# Designing an antibody Fv against ferrous iron transport protein A

Target, ferrous iron transport protein A from an Acidobacteriota bacterium: MTGEPGVSLTELRTGDKARLVSMNPEVELRLFGFGLFPGIEIELLQRFPSYIIRCERTEVALETSVASQVRVTVVR

Starting Fv (heavy chain H: and light chain L:, each numbered sequentially; unprefixed residues are the target's): VH: QVQLVESGGGVVQPGRSLRLSCAASGFTLSDYVMHWVRQAPGKGLEWVAVMNEGGDETDYVDSVKGRFTISRDNSKNTLYLQMNRLRAEDTAVYYCARQIYVTISLDDSYVYIGMDVWGQGTTVTVSS VL: DIQMTQSPSSLSASVGDRVTITCRASQGIYHFLGWYQQKPGKAPKRLIYAADRLASGVPSRFSGSGSGTEFTLTISSVQPEDFVTYYCLQTLELPYTFGGGTKVEIK

Backbone model:
């Protein structure tokens, strides 16, 4: 998609680190309460059946439908 | 009262099929990730299959891929395991189990995934 | 796949003894480790979640410790009802895998 960088969160592998790029407004509302904003670095701890991401000392579980709406760029 | 009740087990010959049912009460199945776990006679526990909340994603232990299908009927609040081309090594007690997320909060918020509700199991015996 | 190596496979104890059961993961699993108790003919029951947290309704004589690859379940003073089988379970990644189990037997 032109002008929308990154990949879906669901394309990461366990242990990958990535930077949040964008997310659907409804998902955004849910995640801001946990301090998860565009630009924040996360680590993917678990994939299907439930995506668990960690930012510093905060872990959030996301179902696939929510995780697929979060775009990230991989950080090596 | 949260409860899971399995049924549909029995004695069958190798190569035959069975469908197991797992009826849930006290909660809505489509709100939870659900698993099947089995235990061969005198052996340990083995994870078999999973279905996500939406019902659109599933996965299986390698030994049953292509033979077993997890499914559900939301109108009956019932999970199923279709078992085709059964083998002797599929002989086991089959449990369904509900996944739960536990958030450990305070300054640090950790999430844990485990199985909090199990049925009592249904026995499948595959023998000639 | 993540292999869970549970030891010992069985042990004998007297009422009041301290019992220690260990599980080792073939790779780091963070805190995604639970301990389950299974009485004969019954479904497993959750004892410990997140490696060291006691599940609701579980007696305080049970405790868990460890992180990463090495985990321990401890029963501080074994009671008559504790002479059953215990399993660890990793839930970091599919396939979820159980340890081989530890049968605790009365001496």
């Amino acid at each position: 998609m032109t002008g929308e960088p990154g990949v879906s969160l669901t394309e990461l592998r366990t242990g990958d680190k990535a930077r949040l790029v964008s997310m659907n407004p409804e998902v955004e509302l849910r995640l801001f309460g946990f301090g998860l904003f565009p630009g924040i670095e996360i680590e993917l701890l678990q994939r299907f059946p439930s995506y668990i991401i960690r930012c510093e000392r905060t872990e959030v579980a996301l179902e696939t439908s929510v995780a697929s709406q979060v775009r990230v760029t991989v950080v090596r | 009262q949260v409860q899971l009740v399995e049924s549909g087990g029995g004695v069958v010959q190798p190569g035959r099929s069975l469908r197991l049912s797992c009826a849930a009460s006290g909660f809505t199945l489509s709100d939870y990730v659900m698993h099947w776990v089995r235990q061969a006679p005198g052996k340990g526990l083995e994870w078999v299959a999973v279905m996500n909340e939406g019902g659109d994603e599933t996965d299986y232990v390698d030994s049953v891929k292509g033979r077993f299908t997890i499914s559900r009927d939301n109108s009956k609040n019932t999970l199923y395991l279709q078992m085709n081309r059964l083998r002797a090594e599929d002989t086991a007690v089959y449990y369904c189990a509900r996944q739960i997320y536990v958030t450990i909060s305070l300054d640090d918020s950790y999430v844990y995934i485990g199985m909090d509700v199990w049925g009592q199991g249904t026995t499948v015996t595959v023998s000639s | 796949d993540i292999q869970m190596t549970q030891s010992p496979s069985s042990l004998s104890a007297s009422v009041g003894d301290r019992v220690t059961i260990t599980c080792r993961a073939s790779q780091g699993i963070y805190h995604f480790l639970g301990w389950y108790q299974q009485k004969p003919g019954k479904a497993p029951k959750r004892l410990i979640y997140a490696a060291d947290r006691l599940a609701s309704g579980v007696p305080s004589r049970f405790s868990g410790s460890g992180s990463g690859t090495e985990f321990t379940l401890t029963i501080s003073s074994v009671q008559p009802e504790d002479f059953v089988t215990y399993y660890c379970l990793q839930t970091l990644e599919l396939p979820y895998t159980f340890g081989g189990g530890t049968k605790v037997e009365i001496k």

All structures and binding outcomes here are computed predictions, not measurements.

## The CDR3 loops and their neighbours

Rank H:Y101Q/H:S109E against the reference, initially the starting design: which is predicted to bind more strongly?

Prediction: Neither; they look equivalent, so the reference stays. H:Tyr101 hydrogen-bonds to Ser50 and packs against it and Ala61, whereas glutamine finds no steady partner. H:Ser109 pairs its backbone with Arg57 and Glu59 and rests on Thr58, whereas glutamate only grazes Arg57. The contacts do not explain why these losses cost so little.

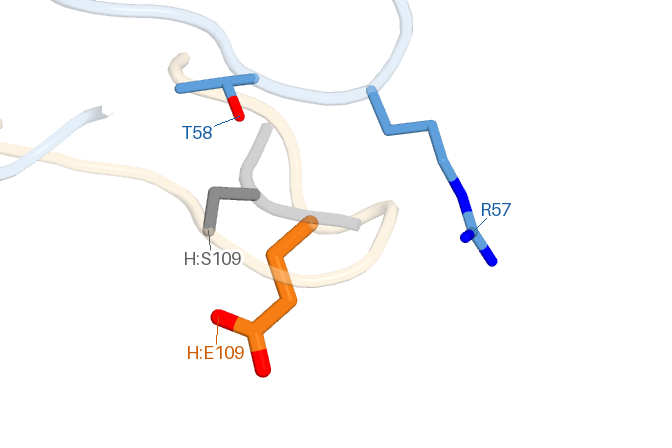
H:S109E beside Arg57 and Thr58, with the old side chain gray, the new one orange and target residues blue. Dashes in these pictures mark polar contacts in a single prediction; the text follows the consensus of the predictions, so the two can differ.

Would one anticipate H:D108Y/L:L92N to bind less well than the reference?

Prediction: No; one would anticipate better binding, and this variant becomes the reference. H:Tyr108 gives up the aspartate's salt bridge with Arg57. L:Leu92 bonds to Gln46 through its backbone, while L:Asn92 hydrogen-bonds to the backbone of Leu45. New packing appears between H:Val111 and Ile52 and between L:Tyr30 and Glu43, though H:Asp59 leaves Phe48 and L:Thr91 leaves Gln46. An amide may suit this strand because it can bond to exposed backbone, but neither substitution can be credited alone.

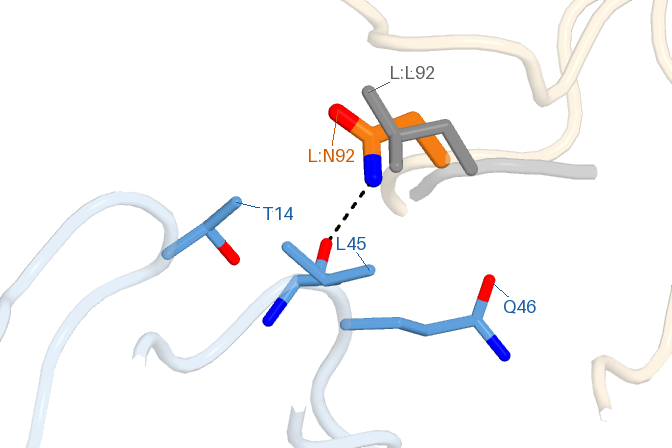
L:L92N with the target's Thr14, Leu45 and Gln46.

Does H:S109Y/L:F32H tend to improve or spoil predicted binding?

Prediction: It spoils it badly, and the variant is dropped. No reliable binding arrangement emerges. In the reference, H:Ser109 only brushes Arg57 and Glu59, while L:Phe32 in light CDR1 lies against Leu45 and Ile52. A more polar histidine may cover that hydrophobic patch poorly, or a bulky tyrosine may crowd the heavy loop.

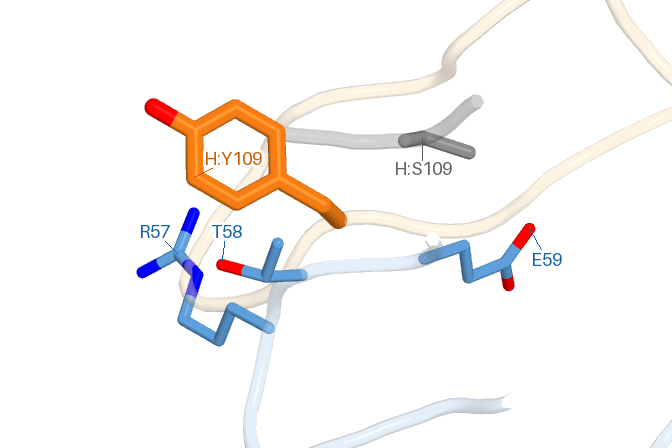
H:S109Y laid onto the earlier design's pose, with Arg57, Thr58 and Glu59.

How is H:Y112K/L:Y96K expected to change binding?

Prediction: It erodes binding severely, so the reference stays. H:Tyr112 has no steady target contact and L:Tyr96 merely skims Gln46 and Pro49, yet with both lysines the complex cannot be modelled confidently. Direct contacts explain little; the rings may support the CDR3 loops in a way that flexible, charged side chains cannot.

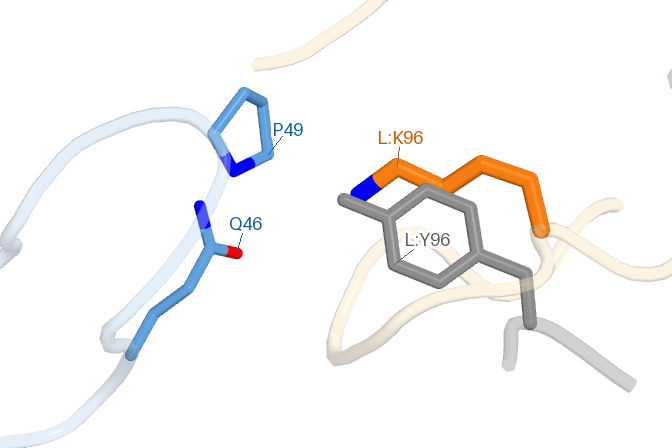
L:Y96K near the target's Gln46 and Pro49.

## Around the target's Phe48–Pro49 loop

Does H:T58I/H:D107E bring about stronger predicted binding than the reference?

Prediction: Yes, much stronger, and both substitutions are carried forward. In CDR2, H:Thr58 grazes Phe48 and isoleucine makes no steady contact. In CDR3, H:Asp107 has no steady partner and the longer glutamate just reaches Phe34. Elsewhere H:Val33 gains packing on Phe48 and L:Glu93 on Thr14, while H:Glu57 leaves Thr64. The benefit may be indirect, through better seating of the loops.

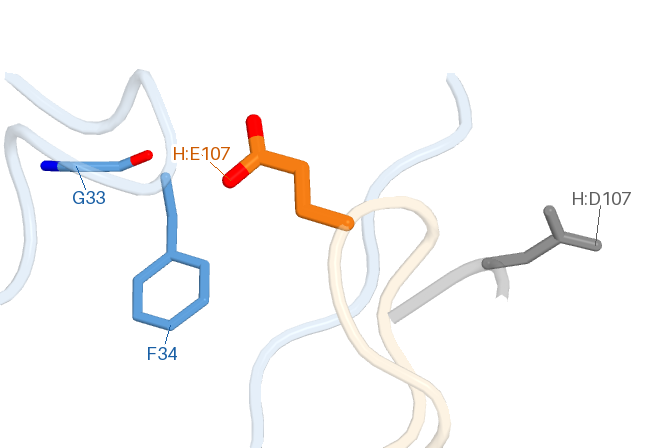
H:D107E near Gly33 and Phe34, with the old binder laid onto the new pose.

Would swapping the reference for L:E93Q/L:L94I be expected to improve our hit?

Prediction: No, it is a large setback and is not kept. L:Glu93 packs on Thr14 and hydrogen-bonds to it, whereas glutamine hardly reaches it. L:Ile94 retains the leucine's contact with Phe48 and adds Pro49, but the binder shifts. H:Val33 and H:Asn52 lose Phe48, and L:Phe32 loses Gln46. Gains at Pro49, Ser50 and Thr64 apparently do not compensate, suggesting that even conservative changes can unsettle this fit.

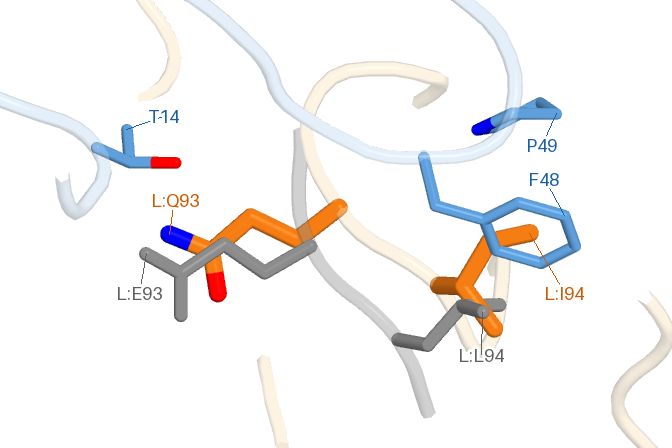
L:E93Q and L:L94I with the target's Thr14, Phe48 and Pro49.

Rank H:V50I/L:Y96E against the reference: which has the stronger modelled binding?

Prediction: The reference, by a wide margin, so it stays. H:Val50 in CDR2 packs on Phe48, but the larger isoleucine meets Pro49 instead. L:Glu96 loses the tyrosine's light touch on both. H:Val111 gains Ala61, but H:Val33 and H:Asn52 again leave Phe48, and L:Glu93 leaves Thr14. Extra bulk or a nearby charge could each disturb the pocket around the phenyl ring.

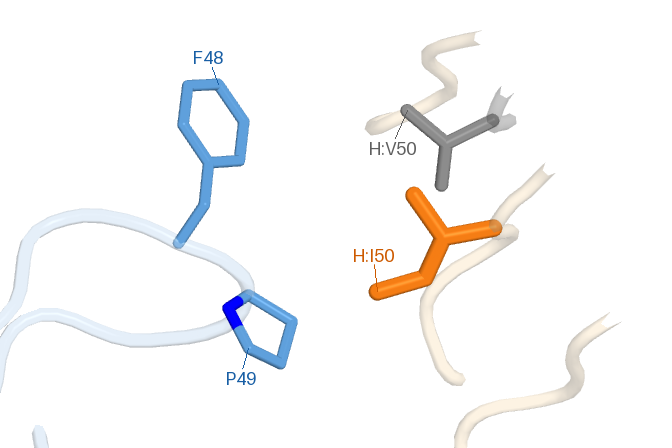
H:V50I beside the target's Phe48 and Pro49.

Would one anticipate weaker binding from H:N52V/H:Y101I?

Prediction: Yes, weaker binding is anticipated, and the variant is set aside. H:Val52 packs on Phe48 as the asparagine does. H:Ile101 keeps the tyrosine's contact with Pro49 but not Ser50. H:Val33 slips off Phe48 and L:Glu93 off Thr14. Since glutamine was tolerated at H:101, the trouble may lie in β-branched side chains at either site rather than in losing the ring.

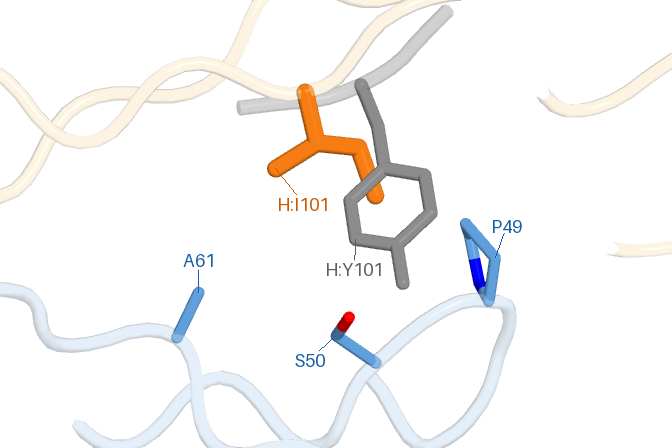
H:Y101I with the target's Pro49, Ser50 and Ala61.

## Along heavy CDR3

Is H:L106G/H:Y108D likely to improve or spoil binding?

Prediction: It tends to spoil it, and the reference stands. Neither leucine nor glycine at H:106 holds a target contact. H:Tyr108 now packs on the helical Phe34, whereas the restored aspartate lies against Arg57 and the binder moves. Contacts with Arg57, Ala61 and Thr64 return, at the cost of H:Val33 on Phe48, L:Phe32 on Gln46 and L:Glu93 on Thr14. Aspartate may suit the Phe34 surface poorly, and glycine may loosen the loop.

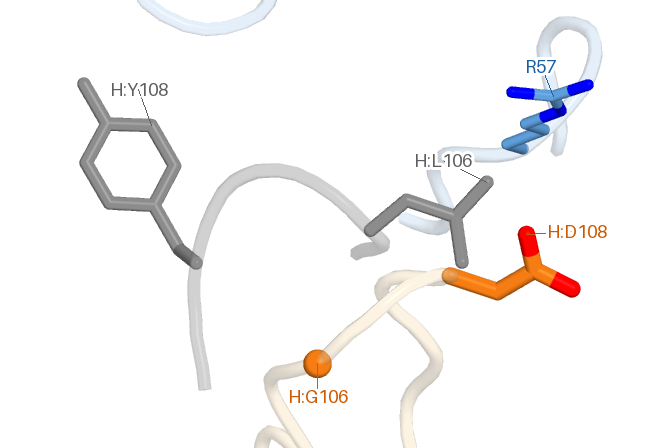
H:L106G and H:Y108D near Arg57, with the old binder laid onto the new pose.

Briefly, what does H:L106V/H:Y108M do to computed binding?

Prediction: It leaves binding about as is, and the reference is retained. H:Val106, like leucine, has no steady partner. H:Met108 brushes Phe34 where tyrosine packs against it. A large, nonpolar side chain seems an adequate substitute here.

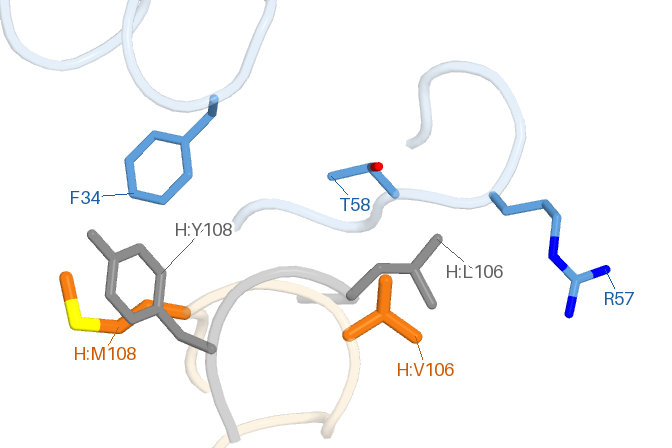
H:L106V and H:Y108M with the target's Phe34, Arg57 and Thr58.

Is H:Y101R/H:Y108F predicted to bind more strongly than the reference?

Prediction: No; it roughly matches the reference, which stays. H:Arg101 gives up the tyrosine's packing on Pro49 and Ser50, and H:Phe108 meets Phe34 only lightly. Neither tyrosine appears essential, in keeping with the earlier glutamine and methionine variants.

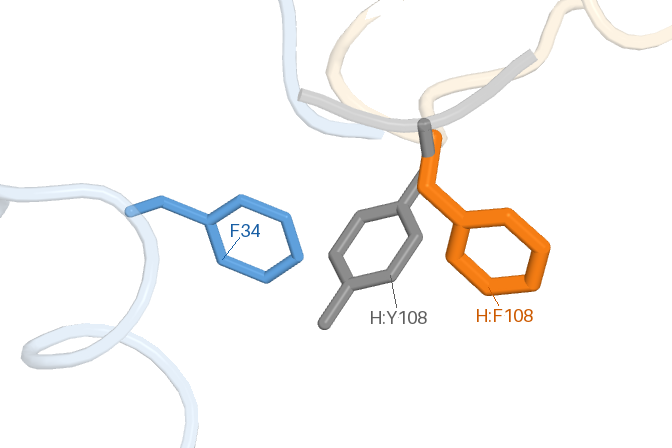
H:Y108F beside the target's Phe34.

Would adopting H:E57Q/H:Y110K improve our hit in the model?

Prediction: Yes, an improvement, and it becomes the reference. H:Gln57 in CDR2 keeps the glutamate's packing on Phe48 without its charge. H:Tyr110 has no steady contact, but as the binder shifts, H:Lys110 forms a backbone hydrogen bond to Ser50. This points to loop placement rather than a salt bridge, though a neutral neighbour for Phe48 may also help.

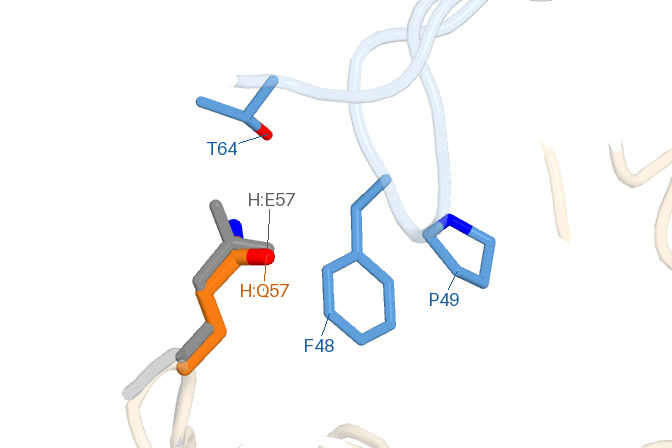
H:E57Q with the target's Phe48, Pro49 and Thr64.

Rank H:I113L/H:G114S against the reference: which is expected to bind more strongly?

Prediction: The reference binds more strongly and is kept. Neither H:Ile113 nor H:Gly114 steadily contacts the target; leucine adds only a graze of Gln46, and serine adds nothing. The contacts do not account for the decline, which may reflect the shape of the loop's base.

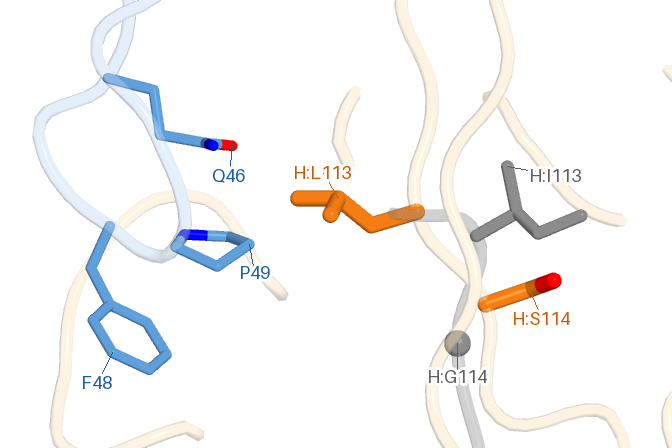
H:I113L and H:G114S with the target's Gln46, Phe48 and Pro49.

## The CDR1 loops and light CDR3

Would one anticipate L:F32Q/L:L94W to bind less well than the reference?

Prediction: Yes, far weaker binding is anticipated, and the variant is dropped. It finds no convincing placement on the target. In the reference, L:Phe32 covers Leu45, Gln46 and Ile52, and L:Leu94 sits against Phe48. Glutamine removes a broad hydrophobic face, while tryptophan may be too large for the space beside Phe48.

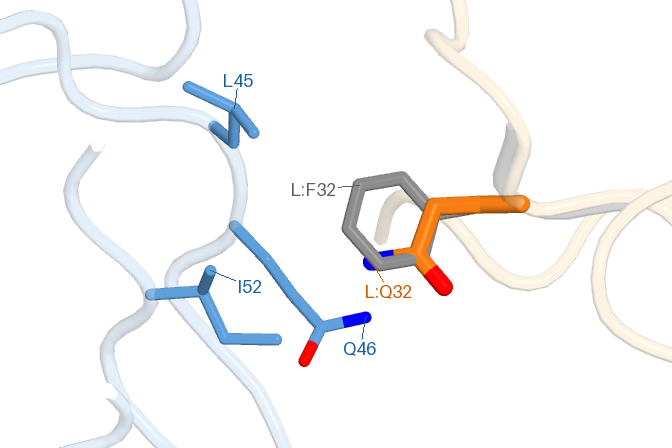
L:F32Q laid onto the earlier design's pose, with Leu45, Gln46 and Ile52.

Should H:V33P/L:F32L be expected to improve or spoil binding?

Prediction: It spoils it severely, so the reference remains. Again no dependable complex is modelled. H:Val33 packs on Phe48 and Pro49, and proline could distort its loop. Leucine at L:32 is hydrophobic but lacks the flat ring that spans Leu45, Gln46 and Ile52. Every replacement of L:Phe32 accompanies a large predicted loss, though always alongside another substitution.

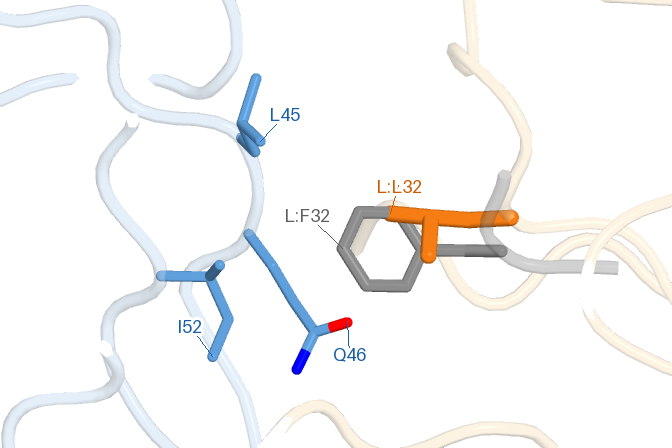
L:F32L with the target's Leu45, Gln46 and Ile52.

## The interface as a whole

The best design carries H:E57Q/H:T58I/H:D107E/H:D108Y/H:Y110K/L:L92N. Its interface is modelled with confidence, and it is predicted to bind far better than the start.

Its sequence: VH: QVQLVESGGGVVQPGRSLRLSCAASGFTLSDYVMHWVRQAPGKGLEWVAVMNEGGDQIDYVDSVKGRFTISRDNSKNTLYLQMNRLRAEDTAVYYCARQIYVTISLEYSKVYIGMDVWGQGTTVTVSS VL: DIQMTQSPSSLSASVGDRVTITCRASQGIYHFLGWYQQKPGKAPKRLIYAADRLASGVPSRFSGSGSGTEFTLTISSVQPEDFVTYYCLQTNELPYTFGGGTKVEIK

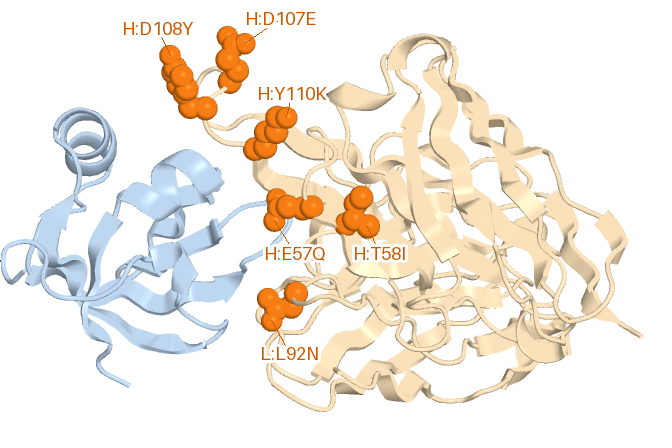
The final complex, with the target pale blue, the binder pale orange and side chains that differ from the start as orange spheres.

The predictions favor a snug, uncharged pocket for Phe48, built from H:Val33, H:Val50, H:Asn52, H:Gln57 and L:Leu94, with H:Val33 and H:Tyr112 against Pro49. They also favor aromatic rings over the target's strands: L:Phe32 on Leu45, Gln46 and Ile52, and L:Tyr30 on Glu43, Leu45 and Arg54.

Polar partners complete the modelled interface. L:Tyr30 hydrogen-bonds to Glu43, L:His31 to Glu59, L:Asn92 to the backbone of Leu45, H:Ser109 to the backbone of Ala61, and the backbone of H:Lys110 to Ser50. L:Glu93 rests on Thr14. At H:108, where tyrosine ends up against Arg30, large aromatic or nonpolar side chains are favored over aspartate, while H:101 tolerates long polar ones.

Because the substitutions come in pairs, the cautions are inferences. The predictions weigh against replacing L:Phe32, putting a charge at L:96, adding bulk or branching around Phe48, disturbing H:112 to H:114, and gaining peripheral contacts at the expense of those with Phe48 and Thr14.